The target is a DUF2283 domain-containing protein from unclassified Candidatus Nanohaloarchaea, possibly one domain of it: MVDYDYNKKADILTVDLEDRQPEDYDRSIAIGDYTVDLDEAGSILGIEILNATRNLPYTSKELQSIENADLKQVRRSGARTVIVEIEYSSNKGAFSLGYQDSIEA

The starting binder is a nanobody, numbered sequentially along its chain: QVQLVESGGGSVQAGGSLRLSCVASGDTSSVSIMGWFRQAPGKEREGVAALRRSNDKTYYADSVKGRFTVSLDNAKNTVYLQMNSLKPEDTALYYCAAGPHSGLRVLFTGRYDYWGQGTQVTVSA

Computed backbone of the complex, before any changes:
Amino acid sequence: MVDYDYNKKADILTVDLEDRQPEDYDRSIAIGDYTVDLDEAGSILGIEILNATRNLPYTSKELQSIENADLKQVRRSGARTVIVEIEYSSNKGAFSLGYQDSIEA
Amino acid sequence: QVQLVESGGGSVQAGGSLRLSCVASGDTSSVSIMGWFRQAPGKEREGVAALRRSNDKTYYADSVKGRFTVSLDNAKNTVYLQMNSLKPEDTALYYCAAGPHSGLRVLFTGRYDYWGQGTQVTVSA
Repeated sequence: MVDYDYNKKADILTVDLEDRQPEDYDRSIAIGDYTVDLDEAGSILGIEILNATRNLPYTSKELQSIENADLKQVRRSGARTVIVEIEYSSNKGAFSLGYQDSIEA
Repeated sequence: QVQLVESGGGSVQAGGSLRLSCVASGDTSSVSIMGWFRQAPGKEREGVAALRRSNDKTYYADSVKGRFTVSLDNAKNTVYLQMNSLKPEDTALYYCAAGPHSGLRVLFTGRYDYWGQGTQVTVSA
């Protein structure tokens, strides 16, 4: 379902939809250390989190231990939310980001 | 900091093959993705192939699928581009790129942190 990458040296977590291609990319929306990548229709392609251990309630070892992930987008009355679910060390966690698409503003 | 040095360019007739190499040095443990770009005279730089180091997933431009193969030798910190069935349209300066960001916005958009100087590939009809 998704590809994920935790760069422990740079402390960057990336989660992308597995079946998306580079040609699908249209634009990004950055909010602080979070970047959401979107296609032309505004559908989620992926999310990148800088300073992941400072922005998320996970340690570097926990992020290195991710076994599975999922990425979802919820659209509701002009609001957008990306939800990331992860499985790590036989535990489950989730985090989310609310954002506005600059093209739809 | 990461330094990238390309090699393996040259002149070849259409239908021929070349193998490009890109040796990375410096803080290479911070690199999540490596990619190849090319730029022909008077054209915009375009993505050719990319490889994500964490899972060896590869991506190719439609124009090179089935003809080009990107691969990585982690022990040598070297990414390769095997180019088969070369066409005159493949004539370009080929650049290696790398960085710590691995999202889809990076792969073929050229938003990499580190770049090589390029190696010329010339394909004669």

All structures and effects described here come from comparing computed models, and none has been measured.

What happens when the nanobody takes V31I in CDR1, with L107F and T109G in CDR3? The design ranks about the same, so the start remains the running best. Ile31, like valine, only grazes the target's Asn7, and Phe107 rests on target Pro22 as leucine does. Gly109 gives up threonine's contact with target Tyr25, which therefore seems dispensable.

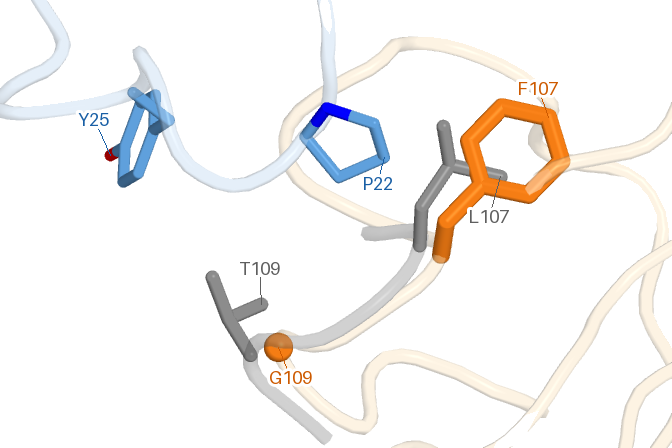
L107F and T109G near target Pro22 and Tyr25, with old side chains in gray, new ones in orange and target residues in blue. The close-ups each come from a single predicted structure, whose polar contacts are dashed; the text follows the consensus of the predictions, so the two can differ.

How do the neighboring CDR3 mutations S102M, G103Y and L104D fare? The design ranks far worse and has no reliable modelled placement. Originally, Ser102 hydrogen-bonds to the target's Asp5 and Thr14, Gly103 lies near its Thr14, Asp16 and Asp37, and Leu104 leans on its Leu45. Added bulk and a negative charge may both suit this acidic patch poorly.

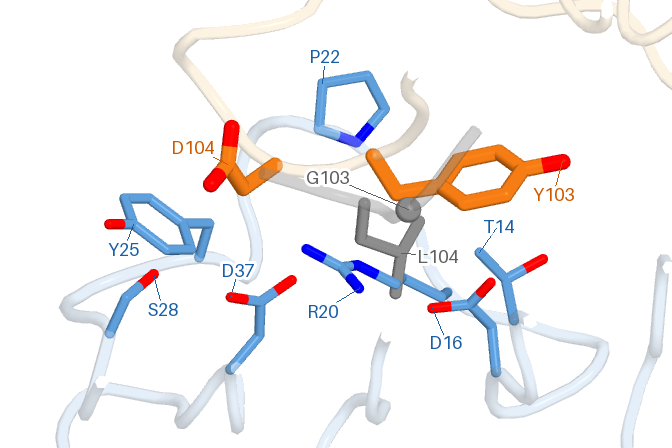
L104D and G103Y near target Thr14, Asp16 and Asp37.

What about Y59W in CDR2, together with S102F and G103K? Predicted affinity is much lower, again without a trustworthy arrangement to inspect. Tyr59 originally touches the target's Pro22. Lysine might seem a good match for the acids around binder position 103, but both this design and the previous one enlarge positions 102 and 103, which suggests crowding.

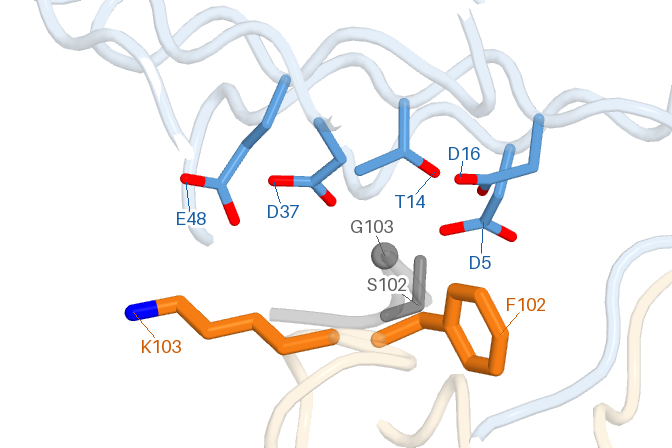
S102F and G103K near target Asp5, Thr14, Asp16 and Asp37.

What is the effect of S32N, H101R and F108L? The design is predicted to bind much more weakly. Asn32 keeps serine's hydrogen bond to the target's Asp5 but loses the one to Asn7. Arg101 replaces histidine's packing and hydrogen bond at target Glu48 with a salt bridge, while Leu108 stays on target Pro22. Binder Leu104 also leaves target Leu45. No single mutation can be blamed.

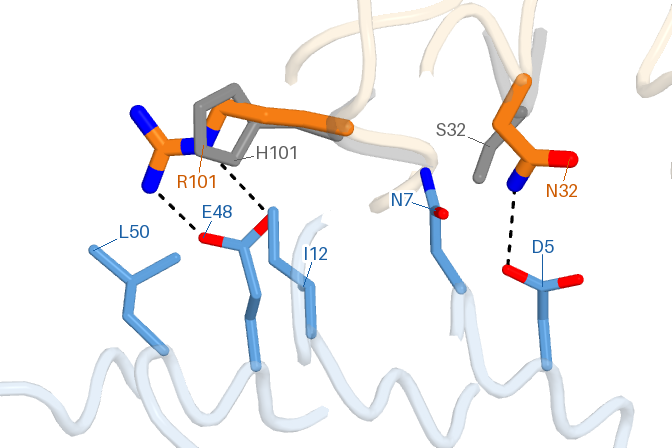
H101R and S32N near target Asp5, Asn7 and Glu48.

Where do Y59F, S102P and T109L leave the nanobody? The set is predicted to be tolerated, with no clear gain, and is not kept. Phe59 still meets the target's Pro22, and Leu109 lets go of its Tyr25. Pro102 sits against target Asp5 and Thr14 without serine's hydrogen bonds, so compactness may matter more there than the hydroxyl.

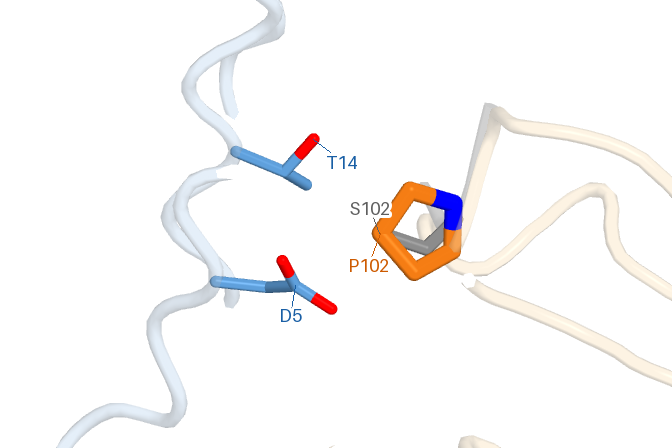
S102P beside target Asp5 and Thr14.

How does the nanobody respond to S30A, K57R and H101R? It ranks worse. Ala30 preserves the backbone hydrogen bond to the target's Asn7 and the contact with Lys9. In CDR2, Arg57 keeps lysine's salt bridge to target Asp3 and adds one to Glu18. Arg101 pairs with target Glu48 and reaches Leu50. These favorable-looking contacts do not explain the decline, though H101R is shared with an earlier weaker design.

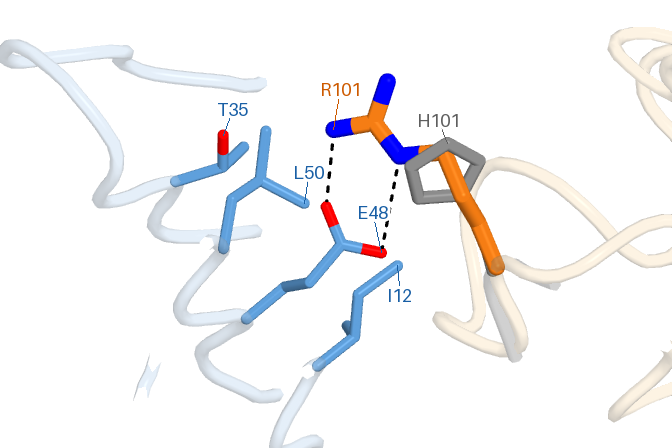
H101R beside target Glu48 and Leu50.

What follows from L104H, R105Y and T109V in CDR3? Predicted affinity is far lower. His104 hydrogen-bonds to the target's Asp16 and the backbone of Leu17 and Arg20 while still touching Leu45. Tyr105 keeps arginine's packing on target Tyr25 and Asp37, but its link to Glu48 is a neutral hydrogen bond instead of a salt bridge. Val109 loses target Tyr25. Removing a positive charge beside these acids may outweigh the new bonds.

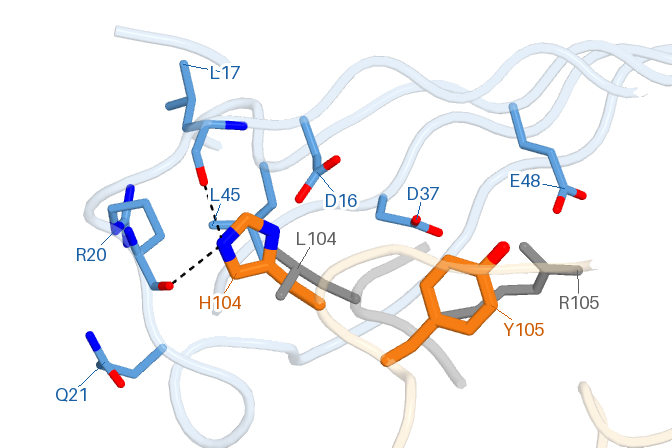
L104H and R105Y near target Asp16, Arg20, Asp37, Leu45 and Glu48.

And if the mutations are S102T, G103S and F108L? The design is predicted to bind more weakly. Thr102 retains the hydrogen bond to the target's Thr14 but not to Asp5, Ser103 makes only glancing contact, and Leu108 remains on target Pro22. Binder Arg105 no longer packs against target Asp37, so even modest additions may nudge the loop out of place.

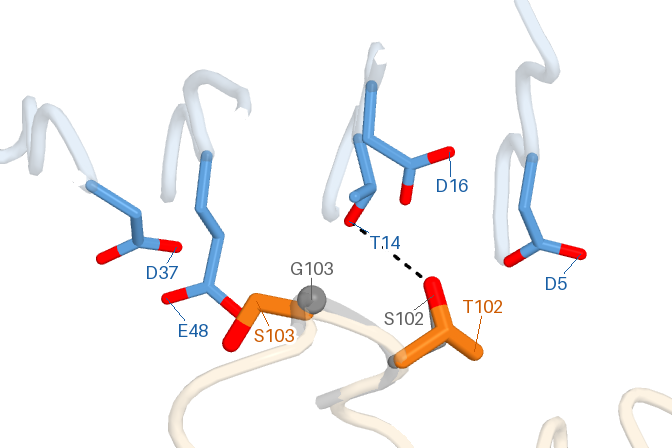
S102T and G103S near target Asp5, Thr14 and Asp37.

What do P100L, G103H and F108P do to the design? It ranks far worse, and its position on the target becomes uncertain. In the running best, Pro100 brushes the target's Asn7, Ala10 and Ile12, and Phe108 touches its Pro22. Moving a proline could reshape CDR3, and histidine adds bulk at 103, but the model cannot separate these possibilities.

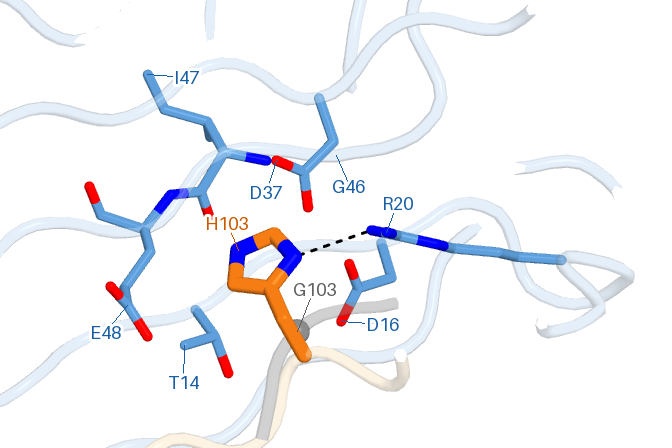
G103H near target Thr14, Asp16, Asp37 and Glu48.

How does R52P in CDR2 work alongside G103D and F108D? The combination is predicted to be very damaging. Pro52 loses arginine's salt bridges to the target's Asp3 and Asp16, and Asp108 drops the contact with its Pro22. Asp103 brings a negative charge close to target Asp37 and Glu48, while binder Arg105 loses its bridge to Glu48. Less attraction and more repulsion is a likely explanation.

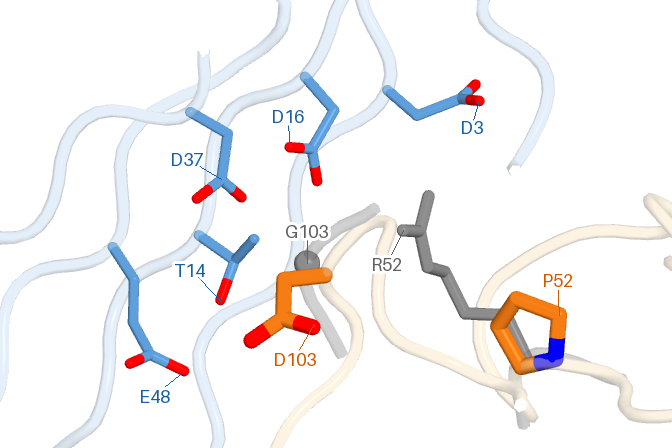
G103D and R52P near target Asp3, Asp16, Asp37 and Glu48.

What comes of Y59R, G103L and T109W? Predicted affinity is lower. Arg59 and Trp109 preserve their predecessors' contacts with the target's Pro22 and Tyr25, respectively. Leu103 packs against target Thr14, Gly46, Ile47 and Glu48, but binder Leu104 loses target Leu45, and binder Lys57 switches its salt bridge from target Asp3 to Glu18. A side chain at 103 may gain contacts at its neighbors' expense.

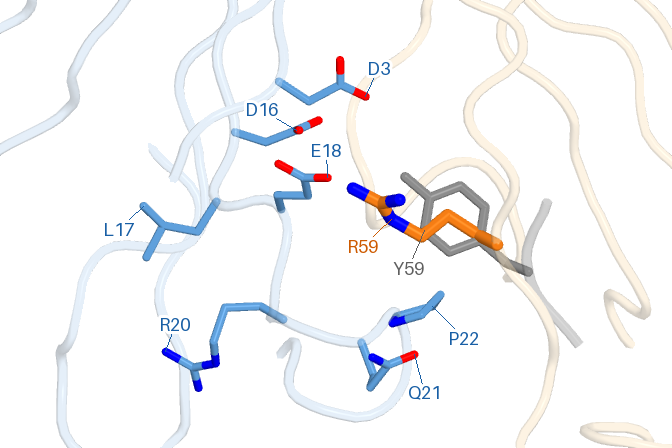
Y59R near target Arg20, Gln21 and Pro22.

How do S30T, P100A and F108N compare with the running best? The design is predicted to bind more tightly and becomes the running best, carrying all three mutations forward. Thr30 holds serine's contacts with the target's Asn7 and Lys9, and Ala100 forms a backbone hydrogen bond to Asn7. Asn108 gives up target Pro22. Elsewhere, binder Asn55 bonds to target Asp3 and binder Lys65 pairs with target Glu23, while binder Arg105 pairs with target Asp37 instead of Glu48. The gain may reflect this overall adjustment and cannot be assigned to one mutation.

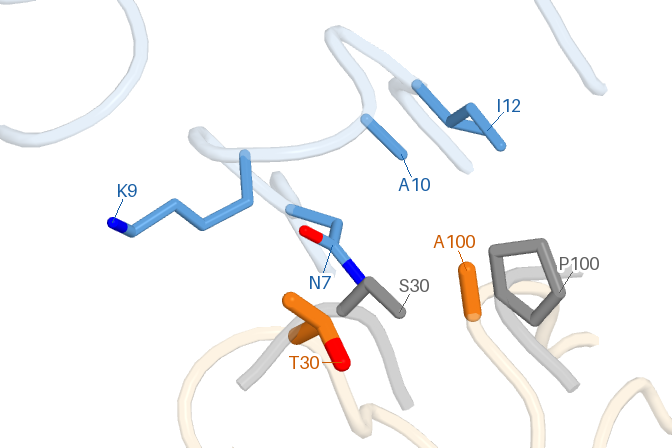
S30T and P100A near target Asn7, Lys9, Ala10 and Ile12.

On that background, what do Y59L, L104F and R105K bring? The design ranks far worse. Leu59 touches the target's Arg20 as well as Pro22, and Phe104 extends leucine's contacts to target Pro22, Tyr25 and Asp37. Lys105 stays on Tyr25 and bonds to target Ser28, but loses the salt bridge to Asp37. Positive charge alone may be insufficient at 105, or the phenyl ring may intrude on its space.

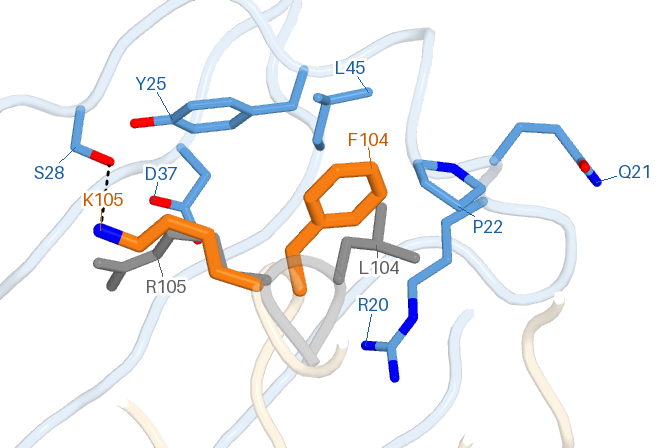
L104F and R105K near target Tyr25, Ser28, Asp37 and Leu45.

What is the result of S32N, L104G and L107Q? Binding is predicted to be much weaker. Asn32 again bonds to the target's Asp5 but not Asn7, and Gln107 stays on its Pro22. Gly104 forfeits leucine's packing against target Arg20, Gln21 and Leu45, plausibly leaving a gap. Binder Arg52 also loses its salt bridge to target Asp16.

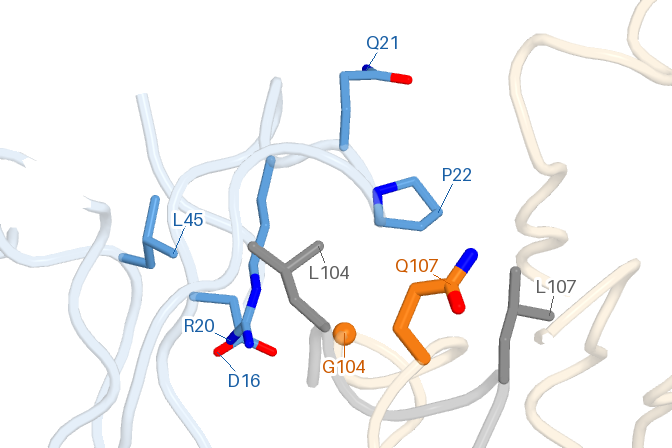
L104G and L107Q near target Arg20, Gln21, Pro22 and Leu45.

How does the design fare with A100I, R105S and R111Y? It ranks far worse, with no dependable model of the complex. In the running best, Ala100 bonds through its backbone to the target's Asn7, while Arg105 and Arg111 pair with its Asp37 and Glu48. Removing both arginines probably costs important attraction, though the bulkier Ile100 could contribute.

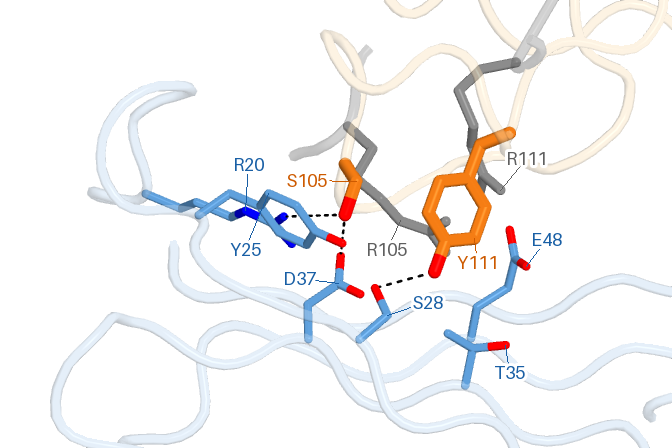
R105S and R111Y near target Tyr25, Asp37 and Glu48.

What happens with T30S, S32A and A100P? Predicted affinity is higher, and this design becomes the running best. Ser30 and Pro100 restore the starting residues, each keeping its backbone hydrogen bond to the target's Asn7. Ala32 surrenders serine's hydrogen bonds to target Asp5 and Asn7, so the contacts do not explain the gain. Those bonds appear unnecessary, and any cost of Asn32 in earlier designs may have more to do with its size.

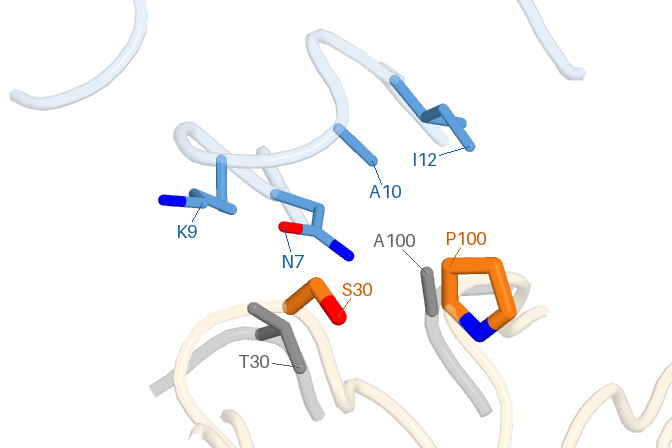
T30S and A100P near target Asn7, Lys9, Ala10 and Ile12.

This is the best design overall. It differs from the start only by S32A and F108N, neither tested alone, and ranks far better, with a confidently predicted interface: QVQLVESGGGSVQAGGSLRLSCVASGDTSSVAIMGWFRQAPGKEREGVAALRRSNDKTYYADSVKGRFTVSLDNAKNTVYLQMNSLKPEDTALYYCAAGPHSGLRVLNTGRYDYWGQGTQVTVSA

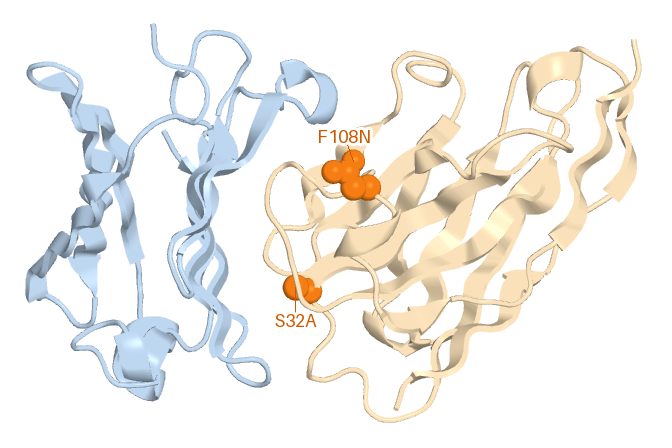
The final complex, with the target in pale blue, the binder in pale orange and side chains that differ from the start as orange spheres.

The predictions favor a binder that meets this target's acids with well-placed positive side chains: Arg52 at target Asp16, Lys57 at Asp3, Lys65 at Glu23, Arg105 at Asp37 and Glu48, and Arg111 at Glu48. In CDR3 they favor histidine at 101, a compact serine or proline at 102, glycine at 103, and leucine at 104 against target Arg20, Gln21 and Leu45. Small residues suit binder positions 30, 32 and 100 near target Asn7, with 30 and 100 bonding through their backbones. Binder positions 59 and 107 accept nonpolar side chains against target Pro22, while 108 and 109 need not touch the target.

Because mutations came in groups, each preference is an inference. With that caution, the predictions argue against any side chain at 103, bulk at 102, asparagine at 32, arginine at 101, replacing Leu104 or Arg105, and adding negative charge beside the target's Asp37 and Glu48.